Target, mitochondrial-like single-stranded DNA-binding protein: MLPIATTTALGRSLLRNTTNWIKNGSCCYSDFSEEKKQNYERCLNEVTLLGRVGVHPQLRGSDERPCVTFSLATDQNFKNSSTNKFTTYTDWHNIAVFKEGLRQSVYEGIEKGQRALVKGRIRYSTIEDKSGVTRNMVSIIADQVISFK
Binder, starting antibody Fv (HC variable domain, then LC variable domain): VH: DVQLQESGPSLVKPSQTLSLTCSVTGDSVALNGWSWIRKFPGNRLEYMGYVSSSGETEYNPSLKSRISITRDTSKNQYYLDLNSVTTEDTATYYCANRPLSYWGQGTLVTVSA VL: DIVLTQSPATLSVTPGNSVSLSCRASQSVIVALHWYQQKSHESPRLLIKFAKTLNSGIPSRFSGSGSGTDFTLSINSVETEDFGMYFCQQSDTRNKTFGGGTKLEIK

Predicted starting complex, target first:
């Protein structure tokens, strides 16, 4: 009977301020291998975002696993009932595109300030900076990107 | 069918500003990014910069102090201004879309006294 | 700036033969390397984008390969219309750069 198959998490995540991450040059995330006497369970991991592109798409990753990254901003408005004033909260999402055809079309066609629809899945990863500090990253791995002009 | 056409003077005197127009048909200047490229005598190509769909610009650092790329979306045109030219700015100037997949026919600009 | 070095500077070929043109980058551009053809009195024509993707309308005798720093444009069975200049161009950095070109001429 074969023991548990485990895989090391391989994760590079993308941030709006990616100076440290750019110099590492990776968009990889961990893979898992499985074997054997295992129950298989299907999961659903879907995200749909509509917002504005915050940075120009950039090519990252390795020669073997290239990806294109950009940021997407989504706003939420909340009314403070006591002051009757609106507060706008902006969330920034890290978008990573690995699929070859989509990667090329995003790199060629997406520009800062465009309104875009992104469909994909959430990926959590960890990254170690130059000083050895471990940080968590959240990225959206895009399967679709549609820009509105 | 995207078409780009450069227009402007073919002769400019040193120290003047080189000004070119790119007229675009088949696509919207307002909705896409647009570039300028030049080819020197001797077949050396140089990317000069671009203007994005939001109107932001990005320039070749070697030209940053002298170059301006602007647009007029109502005329579906974008423009190149290159200040303080010298004879070394003699080249064929091309307009193109941002990924450089559609190019104008090019216009030769000679800088001489 | 990323320097792109093309070799050879000139390549003489008899129509019907196959050729390969080299482009070497001073640092990795991953797959952001594109190939252009320019014939006399014409504007550049995009042939290959992202190292290996054939642009629309380009004959299948053209192909591209490579990644990182070493890239190749191949022309299978050169036709008389293929003679002219060939340039590589990188888009990995904001300051896009071109190679010095390879002249493909009739032998």
């Amino acid at each position: 009977m074969l023991p548990i198959a485990t895989t090391t998490a391989l994760g590079r995540s993308l941030l709006r301020n990616t100076t440290n991450w750019i110099k590492n040059g990776s968009c990889c995330y961990s893979d898992f291998s499985e074997e054997k006497k295992q129950n298989y369970e299907r999961c659903l991991n879907e995200v749909t975002l509509l917002g504005r592109v915050g940075v120009h798409p950039q090519l990252r990753g390795s020669d073997e696993r290239p990806c294109v990254t950009f940021s997407l901003a989504t706003d939420q408005n909340f009314k403070n009932s006591s002051t009757n004033k609106f507060t706008t909260y902006t969330d920034w999402h890290n978008i990573a595109v690995f699929k070859e055809g989509l990667r090329q079309s995003v790199y060629e066609g997406i520009e800062k300030g465009q309104r875009a629809l992104v469909k994909g899945r959430i990926r959590y990863s960890t990254i170690e900076d130059k000083s050895g500090v471990t940080r968590n990253m959240v990225s959206i791995i895009a399967d679709q990107v549609i820009s509105f002009k | 069918d995207v078409q780009l056409q450069e227009s402007g003077p073919s002769l400019v005197k040193p120290s003047q500003t080189l000004s070119l127009t790119c007229s675009v048909t088949g696509d919207s200047v307002a909705l896409n990014g647009w570039s300028w490229i030049r080819k020197f005598p001797g077949n050396r190509l140089e990317y000069m910069g671009y203007v994005s769909s939001s109107g932001e610009t990005e320039y070749n650092p070697s030209l940053k102090s002298r170059i301006s790329i602007t647009r007029d979306t109502s005329k579906n045109q974008y423009y190149l201004d290159l200040n303080s030219v010298t004879t070394e700015d003699t080249a064929t100037y091309y307009c193109a879309n941002r990924p450089l997949s559609y190019w104008g026919q090019g216009t030769l600009v000679t800088v001489s006294a | 700036d990323i320097v792109l070095t093309q070799s050879p500077a000139t390549l003489s070929v008899t129509p019907g033969n196959s050729v390969s043109l080299s482009c070497r980058a001073s640092q990795s551009v991953i797959v952001a390397l594109h190939w252009y053809q320019q014939k006399s009195h014409e504007s550049p024509r995009l042939l290959i984008k992202f190292a290996k993707t054939l642009n629309s309308g380009i004959p299948s005798r053209f192909s591209g390969s490579g990644s990182g720093t070493d890239f190749t444009l191949s022309i299978n069975s050169v036709e008389t219309e293929d003679f002219g200049m060939y340039f590589c161009q990188q888009s990995d950095t904001r300051n896009k750069t071109f190679g010095g070109g390879t002249k493909l001429e009739i032998k």

The target's name is annotated after the pea aphid, *Acyrthosiphon pisum*, though the sequence here comes from Caligidae, the sea louse family, and may be only one domain of the protein. Proteins of this family bind single-stranded DNA. Residue numbers count straight along each chain as shown, so they don't follow an antibody numbering scheme.

Everything below, structures and outcomes alike, is computed rather than measured: likely, but unverified.

The modelled site centres on a target helix that presents Glu100, Arg103, Gln104, Tyr107 and Glu108. Beside it lie strand residues Leu59, Arg60 and Pro66, and loops carrying His56, Asp63, Glu111 and Lys149. It is a mixed surface, with several acidic side chains, one prominent aromatic ring and a small greasy patch.

In the starting model, the HC covers the Glu111 and Lys149 loops and reaches the end of the helix. The LC lies along the helix and over the strands. Each mutant below carries one change and is compared with the parent, the best design so far.

## HC Arg98 to lysine

The mutant with lysine in place of HC Arg98 is predicted to bind the target better, so it becomes the new parent. The residue sits in CDR-H3. In the starting model, Arg98 is busy: it forms a salt bridge with the target's Glu111, touches His56, and hydrogen-bonds to the backbone of Tyr107, Glu108 and Ile110. Lys98 keeps only the salt bridge. Two contacts elsewhere also disappear, one from HC Gly33 to Glu111 and one from LC Lys49 to Glu108. The contacts alone don't explain the gain. What they do show is that a positive charge still faces Glu111.

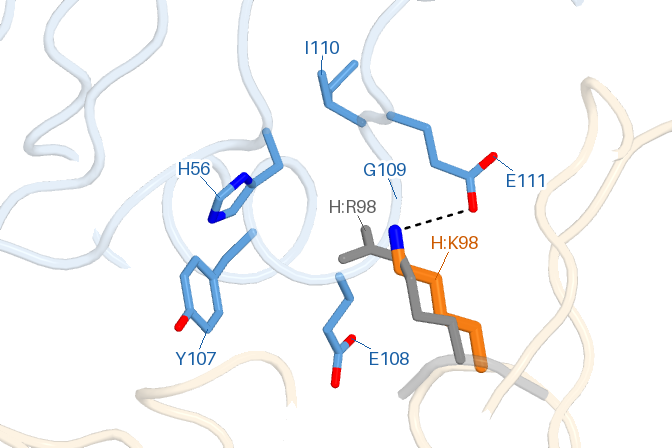
HC Arg98 (gray) and its lysine replacement (orange), with the target's His56, Tyr107, Glu108, Gly109, Ile110 and Glu111 in blue. Here and below, any dashes link polar atoms that lie close in one sampled model; only those that persist from model to model count as bonds in the text.

## HC Lys98 to phenylalanine

Scored against the new parent, the mutant with phenylalanine in place of HC Lys98 is judged a much worse binder in the model. The parent's lysine pairs its positive charge with the target's Glu111. The phenylalanine can't be placed with any confidence, so no contact can be claimed for it. A likely reason for the loss is charge: an aromatic ring is neutral and can't form a salt bridge with an acidic residue. The parent stays as it was.

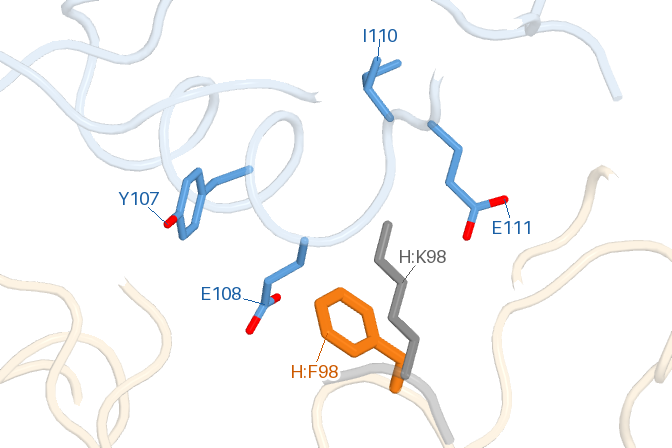
Phenylalanine in place of HC Lys98, laid onto the parent's pose, near the target's Tyr107, Glu108, Ile110 and Glu111.

## HC Ala30 to serine

For serine in place of HC Ala30, the predicted binding call is no real change, and the parent is kept. Ala30 lies in CDR-H1, but it has no lasting contact with the target, and neither does the serine. The swap adds a small polar group where the model shows nothing for it to meet. That probably explains the flat result: being in a CDR doesn't by itself make a residue part of the interface.

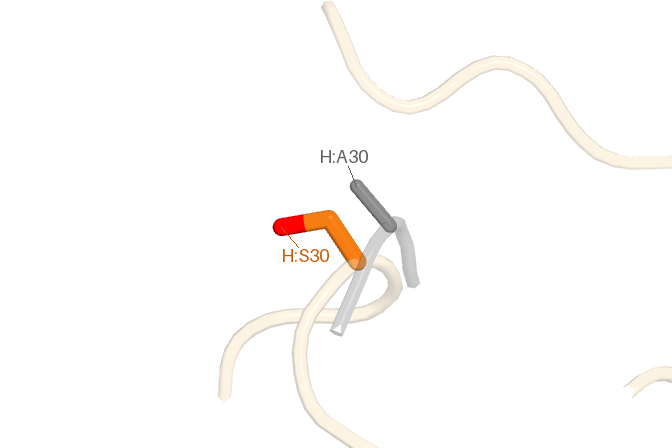
Serine in place of HC Ala30, with no target residue close enough to be drawn.

## HC Leu31 to serine

Once serine replaces HC Leu31, the modelled interaction with the target persists at about the same strength, and the parent carries on. This neighbouring CDR-H1 residue does make contact. In the parent, Leu31 packs against the target's Lys149 and hydrogen-bonds to it through its own backbone. Serine is smaller and polar, and only a faint touch on Lys149 remains. Since so much contact goes at so little predicted cost, the leucine is probably contributing little at this edge of the site.

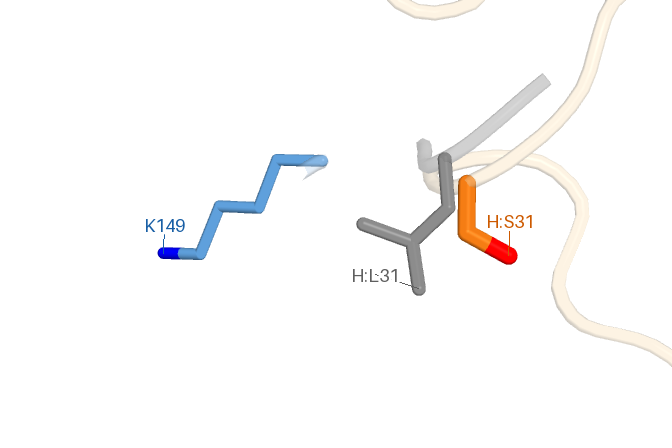
Serine in place of HC Leu31, beside the target's Lys149.

## HC Pro99 to phenylalanine

With phenylalanine in place of HC Pro99, the predicted affinity of the binder for the target falls, and the parent is retained. Pro99 is in CDR-H3, next to Lys98, and packs against the target's Glu108. The phenylalanine packs there too. The model even regains the HC Gly33 contact with Glu111 and the LC Lys49 salt bridge with Glu108. On contacts alone, this mutant should look no poorer than its parent, so they don't account for the drop. One possibility is that the much larger ring is harder to accommodate here.

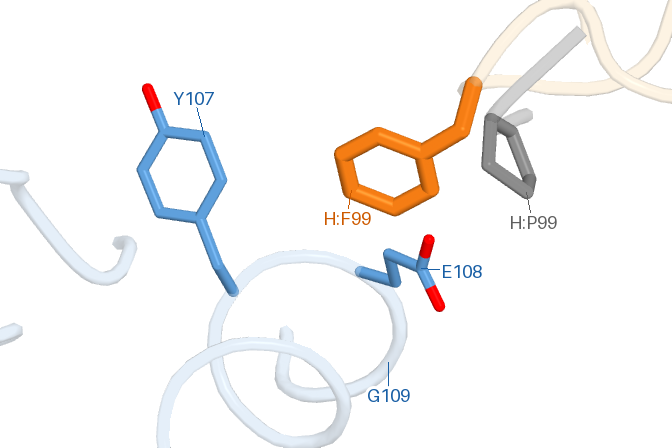
Phenylalanine in place of HC Pro99, near the target's Tyr107, Glu108 and Gly109.

## LC Arg94 to glutamate

The mutant with glutamate in place of LC Arg94 is predicted to bind the target much worse, and it is set aside. In the parent, this CDR-L3 arginine packs against the target's His56 and hydrogen-bonds to it. The glutamate makes no steady contact at all. Elsewhere the model trades contacts: HC Ser54 reaches the backbone of the target's Lys112 and LC Lys49 pairs with Glu108, while LC Ser67 loses its packing on Asp63. The likeliest cost is at position 94 itself, where a shorter side chain of opposite charge gives up the hold on His56.

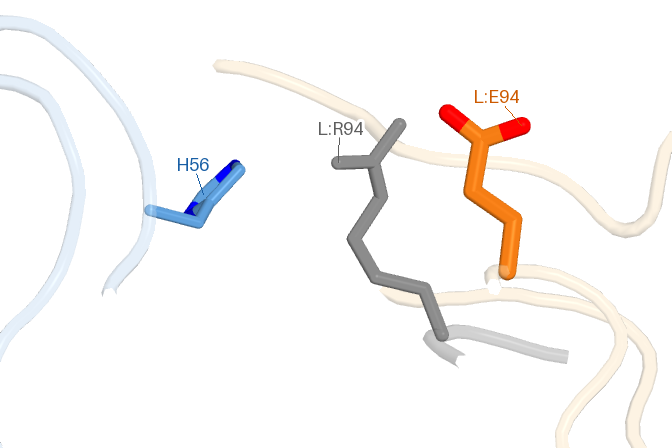
Glutamate in place of LC Arg94, beside the target's His56.

## LC Thr53 to isoleucine

Scored against the parent, the mutant with isoleucine in place of LC Thr53 is judged much worse at binding in the model, and the parent stands. Thr53 belongs to CDR-L2 and hydrogen-bonds to the target's Gln104, on the helix. Isoleucine stays close enough to pack on Gln104, but the hydrogen bond is gone. The new side chain is both greasier and somewhat bulkier than threonine, and either property may contribute to the loss.

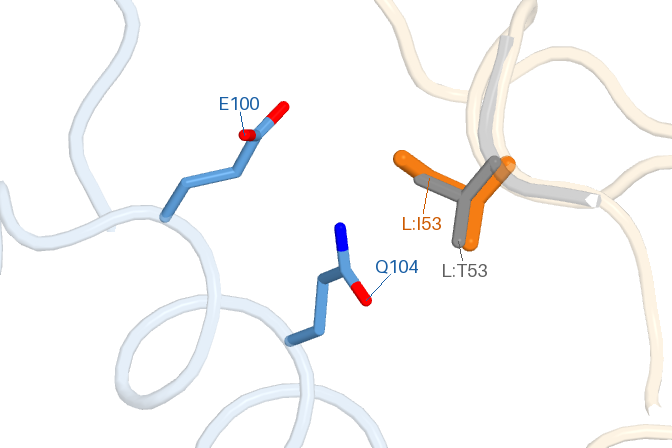
Isoleucine in place of LC Thr53, near the target's Glu100 and Gln104.

## LC Thr53 to lysine

For lysine in place of LC Thr53, the predicted binding call is a large loss, and the parent is unchanged. This time the hydrogen bond to the target's Gln104 survives, so keeping that bond is not enough to keep the binding. Lysine is long, flexible and charged where threonine is compact and neutral. Isoleucine and lysine have little in common except being larger than threonine, which suggests, without proving it, that this spot has limited room.

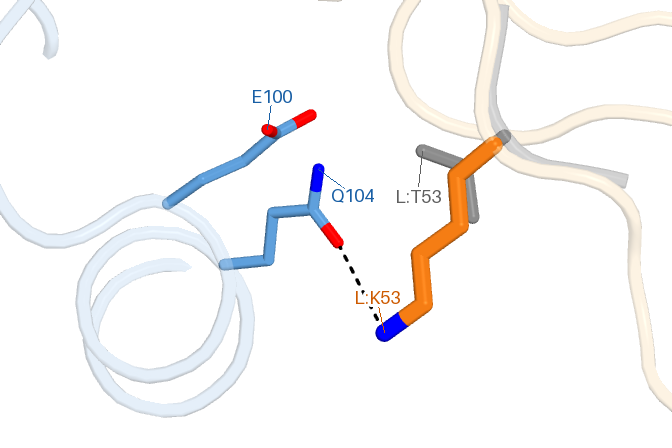
Lysine in place of LC Thr53, near the target's Glu100 and Gln104.

## LC Ser91 to leucine

Once leucine replaces LC Ser91, the modelled interaction with the target weakens greatly, and the parent is kept. Ser91 is in CDR-L3 and hydrogen-bonds to the target's Tyr107 through its backbone. Leucine keeps that bond and adds packing on the same tyrosine. HC Ser52 also gains packing on Glu111, and LC Lys49 pairs with Glu108. The list of contacts grows while the predicted binding collapses, so the contacts don't explain the result. Leucine's extra bulk in a place held by a small serine is a plausible cause.

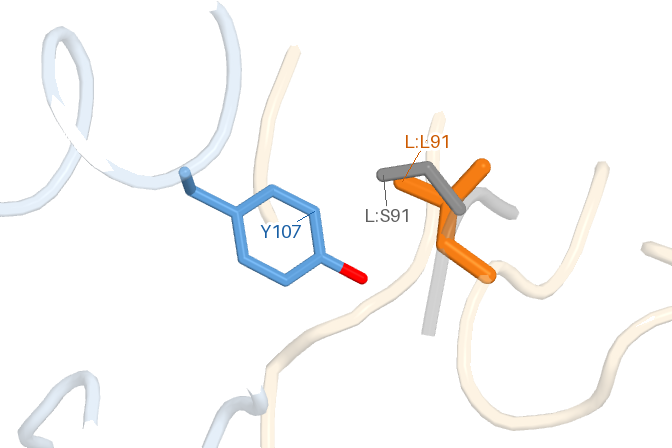
Leucine in place of LC Ser91, beside the target's Tyr107.

## LC Asp92 to tyrosine

With tyrosine in place of LC Asp92, the predicted affinity of the binder for the target rises, and this mutant becomes the parent. In the previous parent, Asp92 touches the target only through its backbone, which hydrogen-bonds to Tyr107. The tyrosine keeps that bond and adds a side chain that packs on the target's Leu59. A reasonable inference is that a large, partly greasy side chain suits the neighbourhood of Leu59 better than a small charged one.

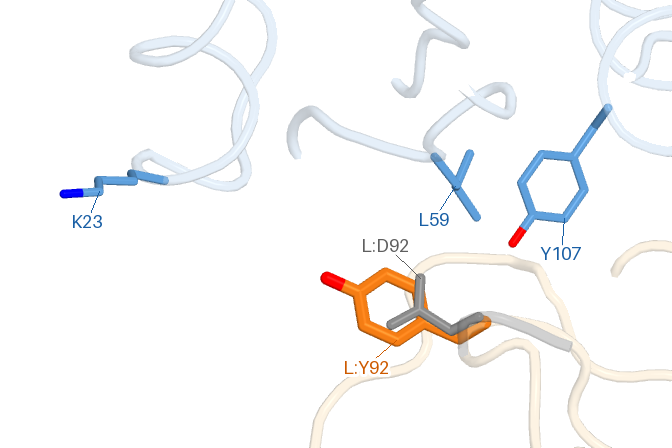
Tyrosine in place of LC Asp92, near the target's Lys23, Leu59 and Tyr107.

## LC Phe50 to isoleucine

The mutant with isoleucine in place of LC Phe50 is predicted to bind the target much worse, and the parent is retained. Phe50, in CDR-L2, packs across three helix residues of the target: Gln104, Tyr107 and Glu108. The isoleucine can't be placed confidently, so none of those contacts can be counted on. Both side chains are hydrophobic, so greasiness alone doesn't seem to be enough. The likely loss is the broad, flat aromatic ring.

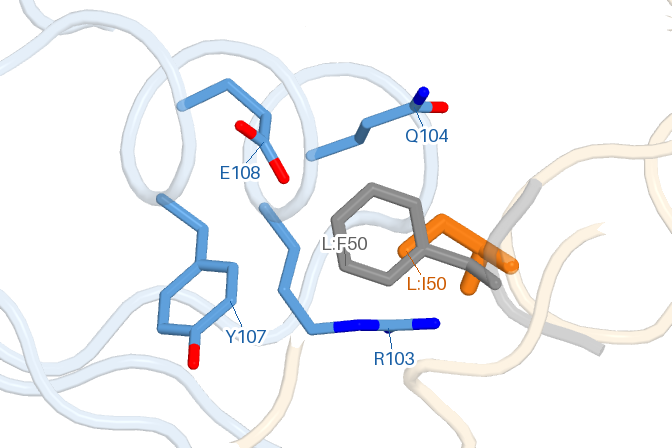
Isoleucine in place of LC Phe50, near the target's Arg103, Gln104, Tyr107 and Glu108.

## HC Tyr50 to lysine

Scored against the parent, the mutant with lysine in place of HC Tyr50 is judged about equivalent in predicted binding, and the parent carries on. This CDR-H2 tyrosine hydrogen-bonds to the target's His56 in the starting model, but in the current parent it only grazes His56 and Glu111. The lysine grazes Glu111 alone. A positive charge near an acidic residue might sound promising, yet no salt bridge appears in the model, which fits the lack of any gain.

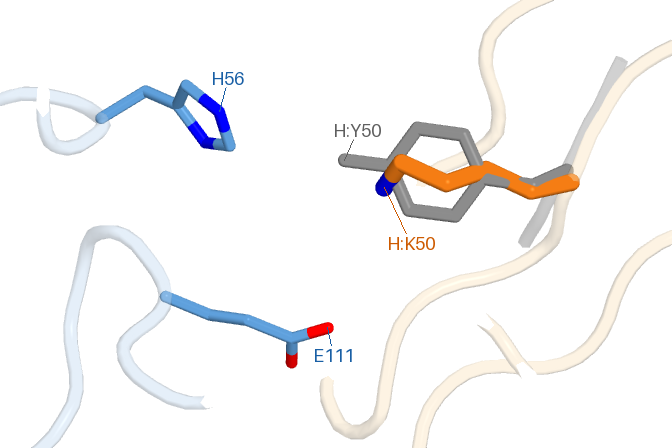
Lysine in place of HC Tyr50, near the target's His56 and Glu111.

## HC Tyr50 to arginine

For arginine in place of HC Tyr50, the predicted binding call is again no real change, and the parent stays. Arginine is also positively charged, but here it settles into no steady contact with the target. Little contact was there to lose, which probably explains why little changes.

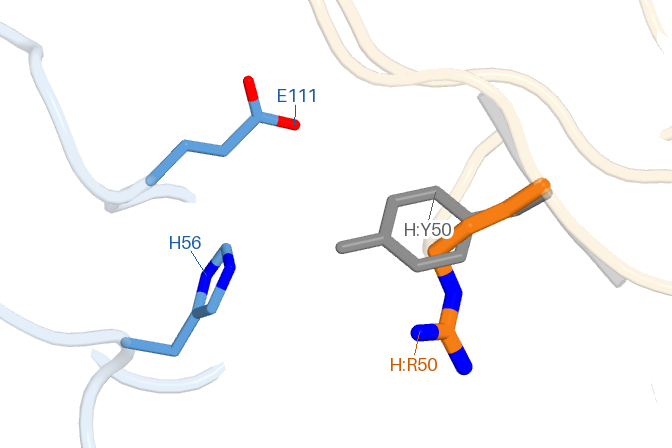
Arginine in place of HC Tyr50, near the target's His56 and Glu111.

## LC Tyr92 to isoleucine

Once isoleucine replaces LC Tyr92, the modelled interaction with the target holds at about the same strength, and the parent is kept. Isoleucine still packs on the target's Leu59, although the backbone hydrogen bond to Tyr107 is no longer seen. The shared feature is a hydrophobic contact with Leu59, which may be what matters most at this position. An aromatic ring doesn't appear to be essential.

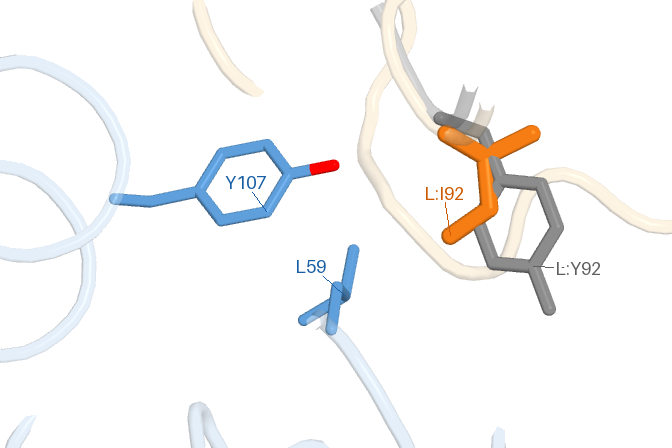
Isoleucine in place of LC Tyr92, near the target's Leu59 and Tyr107.

## HC Tyr50 to leucine

With leucine in place of HC Tyr50, the predicted affinity of the binder for the target stays about where it was, and the parent remains. Leucine makes no steady contact with the target. Aromatic, charged or greasy, the side chain at this position seems to matter little, presumably because it sits at the margin of the interface.

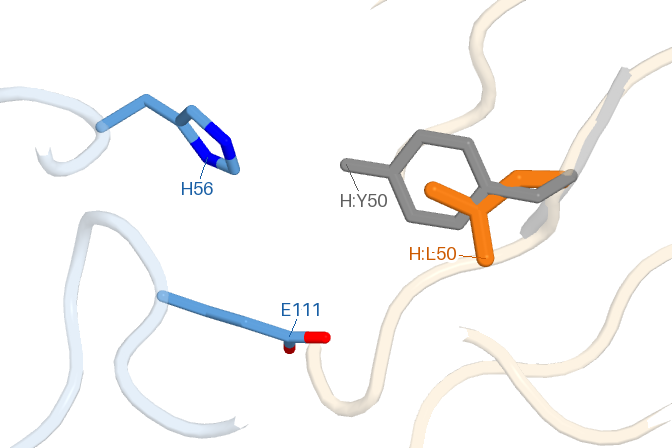
Leucine in place of HC Tyr50, near the target's His56 and Glu111.

## The best design

The best design carries two changes from the start: lysine in place of HC Arg98 and tyrosine in place of LC Asp92. It is predicted to bind much better than the starting antibody.

Final binder: VH: DVQLQESGPSLVKPSQTLSLTCSVTGDSVALNGWSWIRKFPGNRLEYMGYVSSSGETEYNPSLKSRISITRDTSKNQYYLDLNSVTTEDTATYYCANKPLSYWGQGTLVTVSA VL: DIVLTQSPATLSVTPGNSVSLSCRASQSVIVALHWYQQKSHESPRLLIKFAKTLNSGIPSRFSGSGSGTDFTLSINSVETEDFGMYFCQQSYTRNKTFGGGTKLEIK

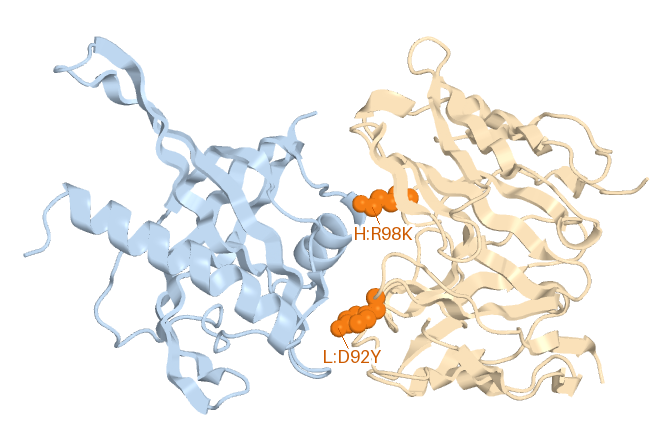
The whole final complex, with the target in pale blue, the binder in pale orange, and the changed side chains, HC Lys98 and LC Tyr92, as orange spheres.

## What this target wants from a binder

The predictions favor an LC that grips the target's helix closely. At LC position 50 they favor phenylalanine, whose ring spans Gln104, Tyr107 and Glu108; isoleucine is not an adequate substitute. At LC position 53 they favor threonine over both isoleucine and lysine, even though lysine keeps the hydrogen bond to Gln104. At LC position 91 they favor a small serine over leucine.

Around the helix, the side chain should match its neighbor. LC position 92 favors a hydrophobic contact with Leu59, which tyrosine and isoleucine supply about equally well. LC position 94 favors arginine against His56, and glutamate is one to avoid. HC position 98 favors a positive charge facing Glu111, with lysine ahead of arginine for reasons the contacts leave open, and phenylalanine far behind. Next to it, proline is favored over phenylalanine at HC position 99.

HC positions 30, 31 and 50 tolerate the changes tried, so they offer freedom more than affinity. Other modelled contacts, such as LC Lys52 with Glu100 and HC Ser53 with Glu111, look sensible to keep, but no change tests them.

The broader caution is about bulk and contact lists. Larger side chains at LC 91 and HC 99 keep or add contacts and are still predicted to bind worse, while lysine at HC 98 loses contacts and is predicted to bind better. More contacts are not always a better interface.